Student: The target is a CheW-like domain-containing protein from Azospirillum: MHEYESGERVGRYLVLIDVDGRLHALSSNAIQGVSQDDADPGECILALNGGRFLRLPVPFGQALDWLR

The starting binder is a nanobody, numbered sequentially rather than by an antibody scheme: EVQLVESGGGLVQPGGSLRLSCAASGRTRRLFVMAWFRQAPGQEREFVAGILGFNGLTLYADSVRGRFTNSRDNSKNTLYLQMNSLRAEDTAVYYCAAHVDSKGGEIDLNSDDGYWGQGTLVTVSS

Predicted structure:
């Protein structure tokens, strides 16, 4: 059984797991920005196309490392 | 408990400009994001531009990037959309939307559980 990990790349997609444990596979052009959550620095907010947002259970710096 | 009121719509020629305003009132301190959506007749409502409340990050749909500028007056809880180089396909009812931070894994601003204004009509026509 293959389990995907947050930060894993599968082809042109980046796999991310949100705070509710849901998996997302996102291309780089779907991501508009990353914001630190000052109230919960262990979390960050990923802005997507079309007015969608994901909350990730990782710090801002980790999210930037994955997006590099 | 949050009220949004749009203004500034009207009739403009192609290549022209308009500035829309969205005044927010009520319990606005928990607003996560404010945004503009638009809906043309017979089309689905689409995201135009947004601003995150806590850091001011601005976001744009590809169709308007470079032509529209989203901004906020921090002292007045007012969101602005400066629309330049308008085209016929920009004709739509423009809606202001806002959403609180649910702390959940996903937030979709194009949903019924946010706050919405009444809309302001923009017509781009010769």

Where do they meet?

Tutor: Mostly on the target's strands. The binder's CDR3 loop pairs its backbone with target residues Gly51, Phe53 and Arg55, while CDR1 and CDR2 cover the target's Ile45 and Phe53. Every structure and outcome here comes from prediction, not from experiment.

Student: What does G105P do? The binder's Gly105, in CDR3, hydrogen-bonds through its backbone to the target's Asp20 and Arg55.

Tutor: Predicted binding is weaker. Proline keeps the Arg55 bond and rests against the target's Asp18 and Asp20, but the Asp20 bond is gone, probably because proline has no backbone NH to donate.

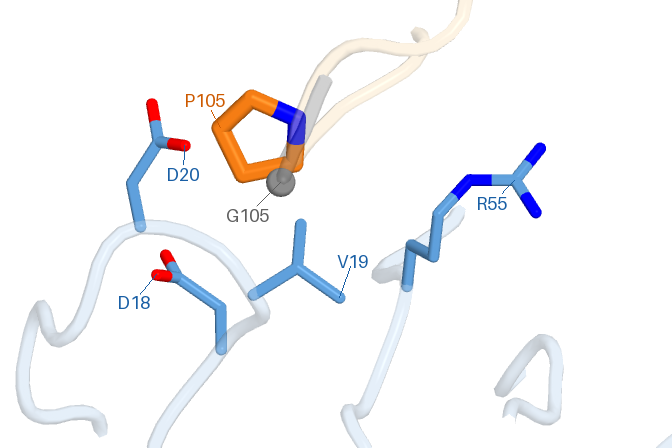
G105P beside target Asp18, Asp20 and Arg55, with the old side chain gray, the new one orange and target residues blue. The close-ups each come from a single predicted structure, whose polar contacts are dashed; the text goes by what most predictions agree on, which may be fewer bonds.

Student: And K103Y+D108E, both in CDR3? Lys103 sits near the target's similarly charged Arg55, and Asp108 lies against its Arg52.

Tutor: Predicted binding is unchanged. Tyr103 only grazes Val19 and Arg55, and Glu108 only grazes Gly50 to Arg52. Relief from repulsion may offset a lost contact, or neither may matter much.

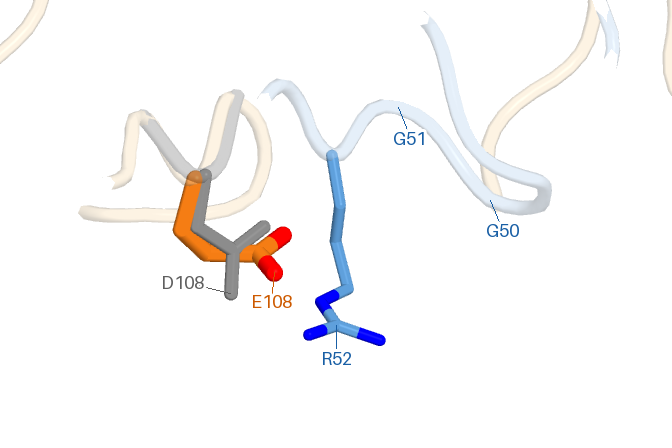
D108E near target Gly50, Gly51 and Arg52.

Student: What about F32Y? In CDR1, Phe32 touches the target's Ile45 and Phe53.

Tutor: It ranks worse. Tyrosine keeps Ile45 but loses Phe53, and contacts shift elsewhere. This greasy patch seems to suit a ring without a hydroxyl.

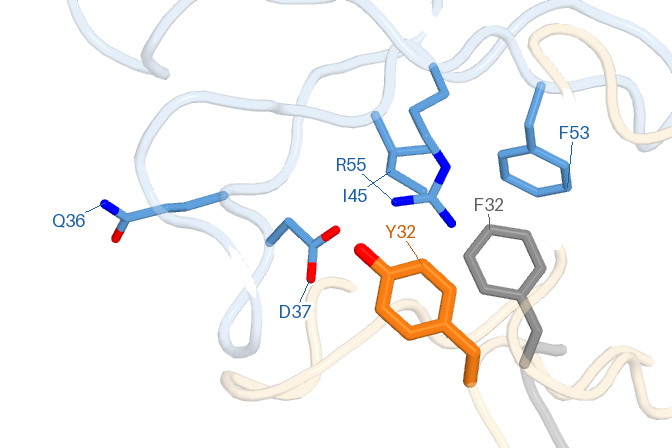
F32Y with target Ile45 and Phe53.

Student: Take D101N+L109M, in CDR3. Asp101 forms a salt bridge with the target's Arg55, though near its like-charged Asp37. Leu109 touches target Gly51 and Phe53, with a backbone bond to Gly51.

Tutor: Predicted affinity is lower. Asn101 makes a hydrogen bond in place of the salt bridge. Met109 keeps the backbone bond and Phe53 but fits less closely against Gly51, and the binder's Phe32 leaves Phe53. Either swap could be responsible.

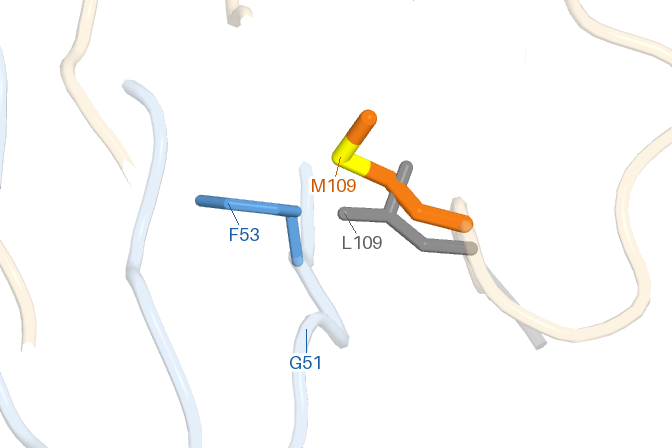
L109M beside target Gly51 and Phe53.

Student: How does G105L fare, replacing the glycine bonded to Asp20 and Arg55?

Tutor: It is expected to be a much weaker binder. The complex can't be modelled reliably, so there are no new contacts to read. There may be no room for leucine, or the loop may need a bend that favors glycine.

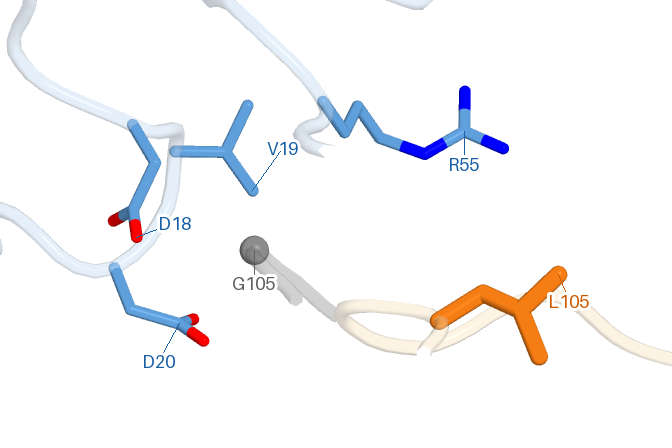
G105L laid onto the earlier design's pose, near target Asp18, Asp20 and Arg55.

Student: And D101Q+G105N, changing both Arg55's salt-bridge partner and that glycine?

Tutor: Predicted binding is far weaker, and the binder's placement is uncertain. Losing the glycine is a plausible cause, but Gln101 also gives up a charge.

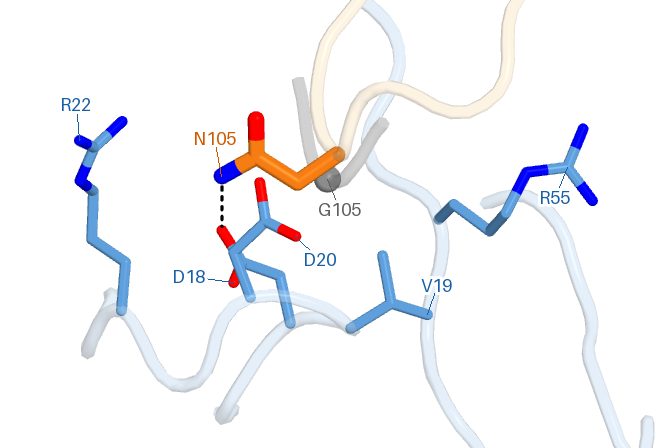
G105N near target Asp18, Asp20 and Arg55.

Student: What of L52I+G105R? Leu52, in CDR2, touches the target's Phe53, and Gly105 has its usual backbone bonds.

Tutor: This ranks far worse, with no trustworthy arrangement. Arginine might seem to suit the target's nearby aspartates, but its bulk probably matters more. The effect of Ile52 can't be separated.

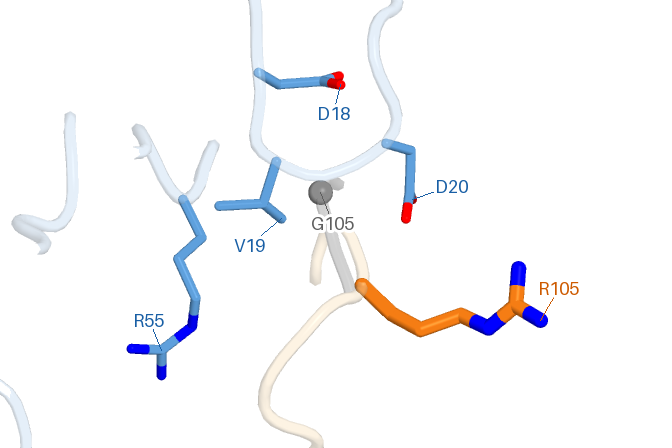
G105R near target Asp18, Asp20 and Arg55.

Student: Consider L59S+I107W. Leu59, in CDR2, touches the target's Gln32, Ala47 and Phe53. Ile107, in CDR3, pairs its backbone with Phe53.

Tutor: Predicted binding is reduced. Ser59 hydrogen-bonds to the target's Gln32 and Leu48 backbone. Trp107 keeps the pairing and reaches Ile45, Phe53 and Arg55, while the binder's Phe32 loses Phe53. The new contacts apparently don't repay disturbing the hydrophobic cluster.

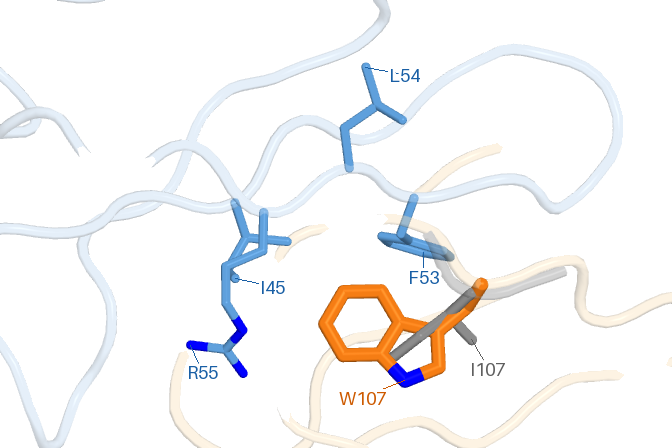
I107W among target Ile45, Phe53 and Arg55.

Student: And L57R? In CDR2, Leu57 just brushes the target's Ser35.

Tutor: It ranks about the same. Arginine adds a hydrogen bond to the target's Val34 backbone, perhaps worth little at the interface's edge, where water competes.

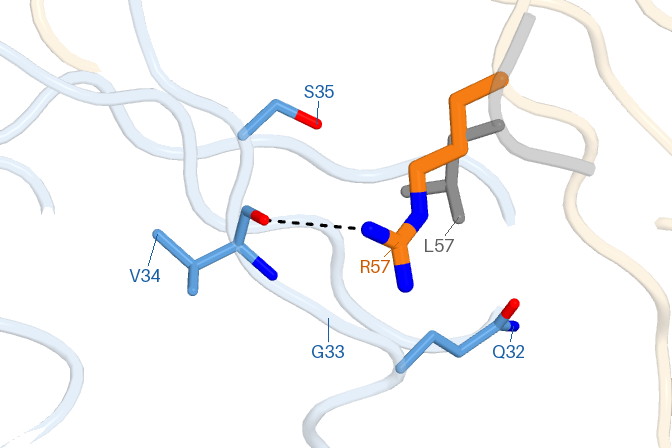
L57R alongside target Gln32 to Ser35.

Student: What does I107Q do to the residue pairing its backbone with Phe53?

Tutor: Predicted binding is improved, and this becomes the running best. The pairing persists, while the binder's neighboring Glu106 trades its salt bridge with target Arg52 for a hydrogen bond to His24. Glutamine gains no contact itself, so the contacts don't clearly explain the result.

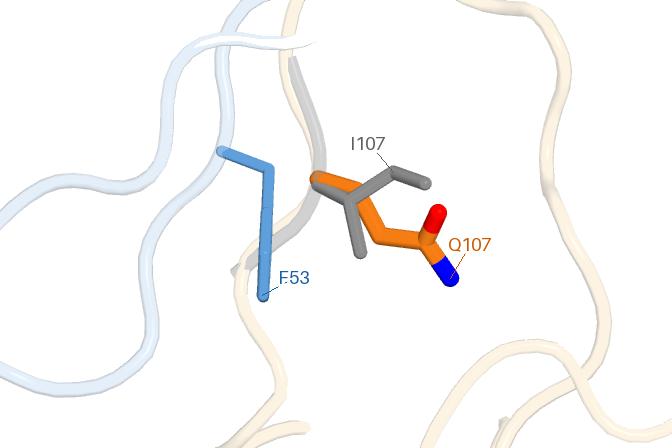
I107Q beside target Phe53.

Student: With Gln107 kept, what about G105T+D108N? Gly105 still bonds to Asp20 and Arg55, and Asp108 lies against Arg52.

Tutor: Predicted affinity is far lower, and no dependable complex emerges. That fits a need for glycine, though removing Asp108's charge may contribute.

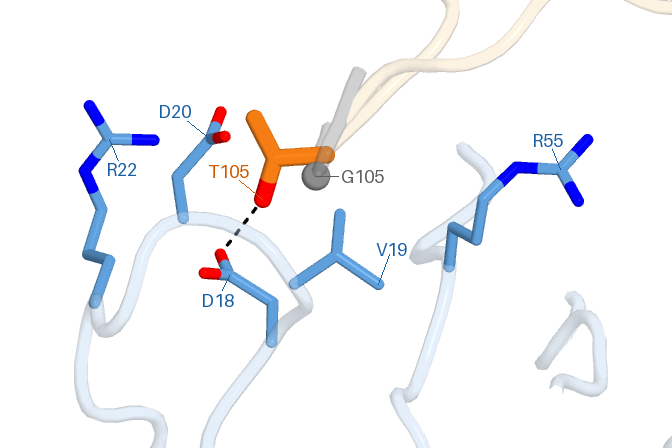
G105T near target Asp18, Asp20 and Arg55.

Student: And L57I+G105V? Alongside that same glycine swap site, this changes Leu57, which skims the target's Gly33 and Ser35.

Tutor: Predicted binding is much weaker, and the docking is again unresolved. Since position 57 tolerates arginine, valine at 105 is the likelier cause.

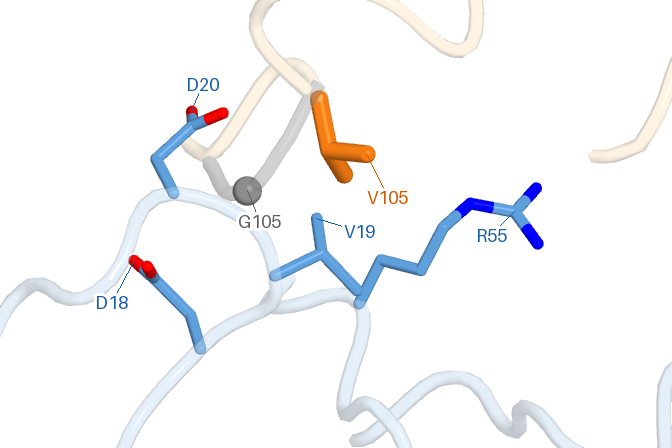
G105V near target Asp18, Asp20 and Arg55.

Student: How about K103R, at the lysine near the target's Arg55?

Tutor: Predicted affinity is about level with the running best. Arg103 forms salt bridges with the target's Asp37 and Glu43, but also presses against the positive Arg55. Attraction and repulsion may cancel.

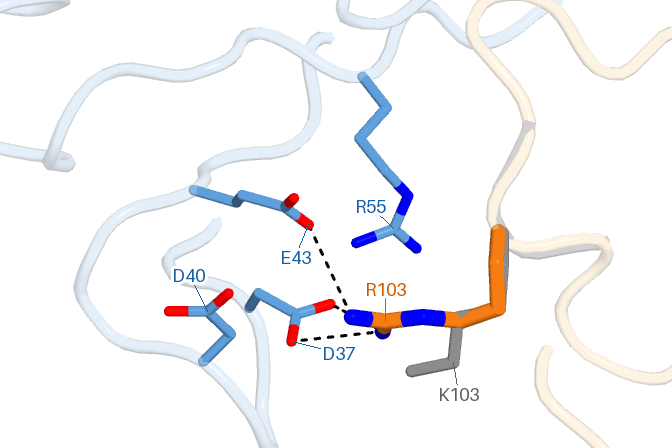
K103R among target Asp37, Glu43 and Arg55.

Student: And G104S? This CDR3 glycine lightly touches the target's Val19, Asp20 and Arg55.

Tutor: Predicted binding is unchanged. Serine makes the same light contacts, and the binder's Glu106 returns from His24 to Arg52. Position 104 seems to have room for a small side chain.

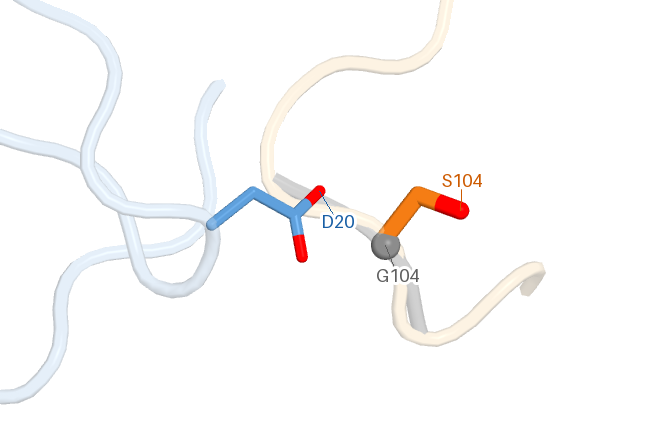
G104S near target Asp20.

Student: What about L59Q+D108A? Leu59 touches Gln32, Ala47 and Phe53, and Asp108 touches Arg52.

Tutor: That is expected to be a far weaker binder. Gln59 keeps Ala47 and Phe53 and bonds to the Leu48 backbone, while Ala108 hardly reaches Gly51 or Arg52. Polarity beside the greasy patch could hurt, as could losing the acid near Arg52, but the contacts change too little to explain so large a drop.

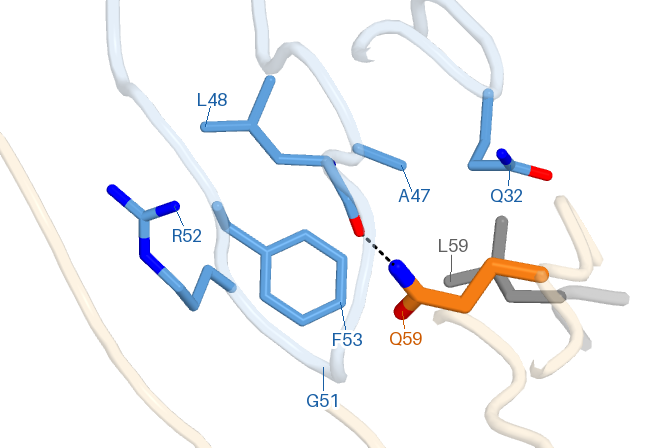
L59Q with target Gln32, Ala47, Leu48 and Phe53.

Student: And G104S+E106Y? Gly104 has those light contacts. Glu106 hydrogen-bonds to the target's His24 and touches Leu54, but sits near its negative Asp18.

Tutor: Predicted binding is stronger, making this the running best. Ser104 remains marginal, while Tyr106 lies against the target's Arg52 and Leu54. Since G104S alone makes no difference, tyrosine probably deserves the credit: it removes the repulsion from Asp18 and offers a flat ring to both side chains.

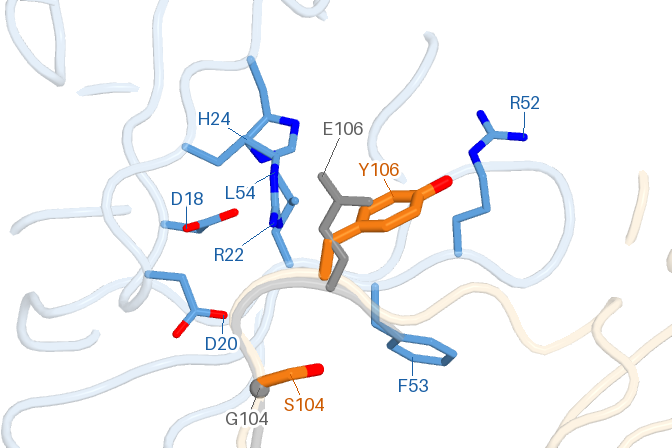
G104S+E106Y near target Asp18, Asp20, His24, Arg52 and Leu54.

Student: Keeping those, what does L57F+Q107T do? Leu57 brushes Ser35, and Gln107 pairs its backbone with Phe53.

Tutor: It ranks about the same, so the running best stands. Phe57 rests on the target's Gly33, and Thr107 keeps the pairing, which a modest polar side chain seems able to support.

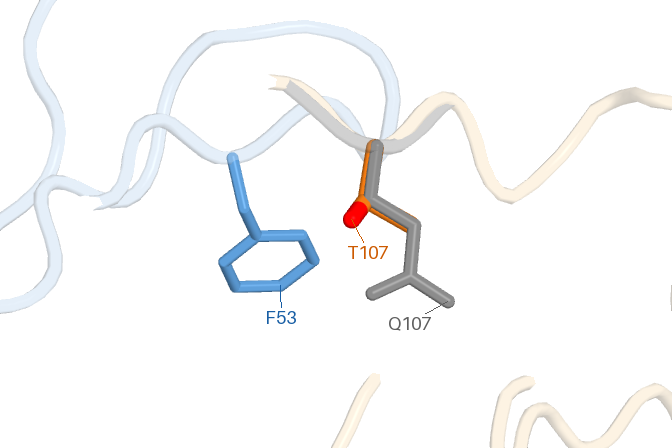
Q107T beside target Phe53.

Student: Which design is best overall?

Tutor: The one carrying G104S+E106Y+I107Q. It is expected to be a stronger binder than the start, and its interface is modelled with confidence: EVQLVESGGGLVQPGGSLRLSCAASGRTRRLFVMAWFRQAPGQEREFVAGILGFNGLTLYADSVRGRFTNSRDNSKNTLYLQMNSLRAEDTAVYYCAAHVDSKSGYQDLNSDDGYWGQGTLVTVSS

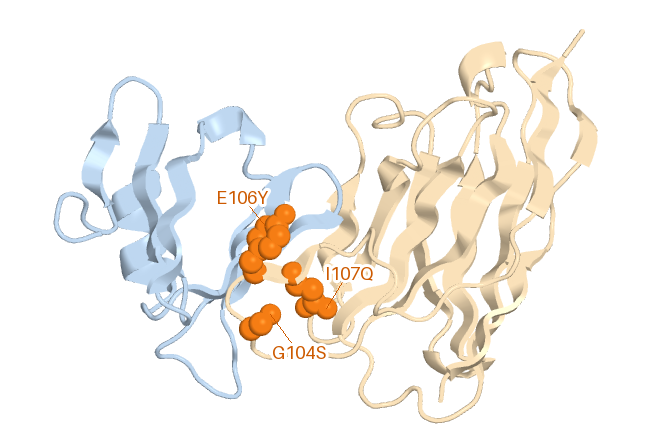
The final complex, with the target pale blue, the binder pale orange and the side chains that differ from the start as orange spheres.

Student: So what does this target want from a binder?

Tutor: The predictions favor a CDR3 whose backbone pairs with the target's Arg55, Phe53 and Gly51 through binder positions 105, 107 and 109. Keep glycine at 105, since every design replacing it ranks worse, usually far worse. They favor tyrosine at 106, against the target's Arg52 and Leu54, and a polar residue such as glutamine at 107.

They also favor hydrophobic cover around the target's Ile45, Ala47 and Phe53, supplied by the binder's Phe32, Leu52, Phe54, Leu59 and Leu109. Avoid a hydroxyl on the ring at 32. On less certain evidence from paired swaps, avoid polar residues at 59 and tryptophan at 107, and keep acids at 101 and 108, facing the target's Arg55 and Arg52. Binder positions 57, 103 and 104 look tolerant, but the extra contacts made there bring no predicted gain.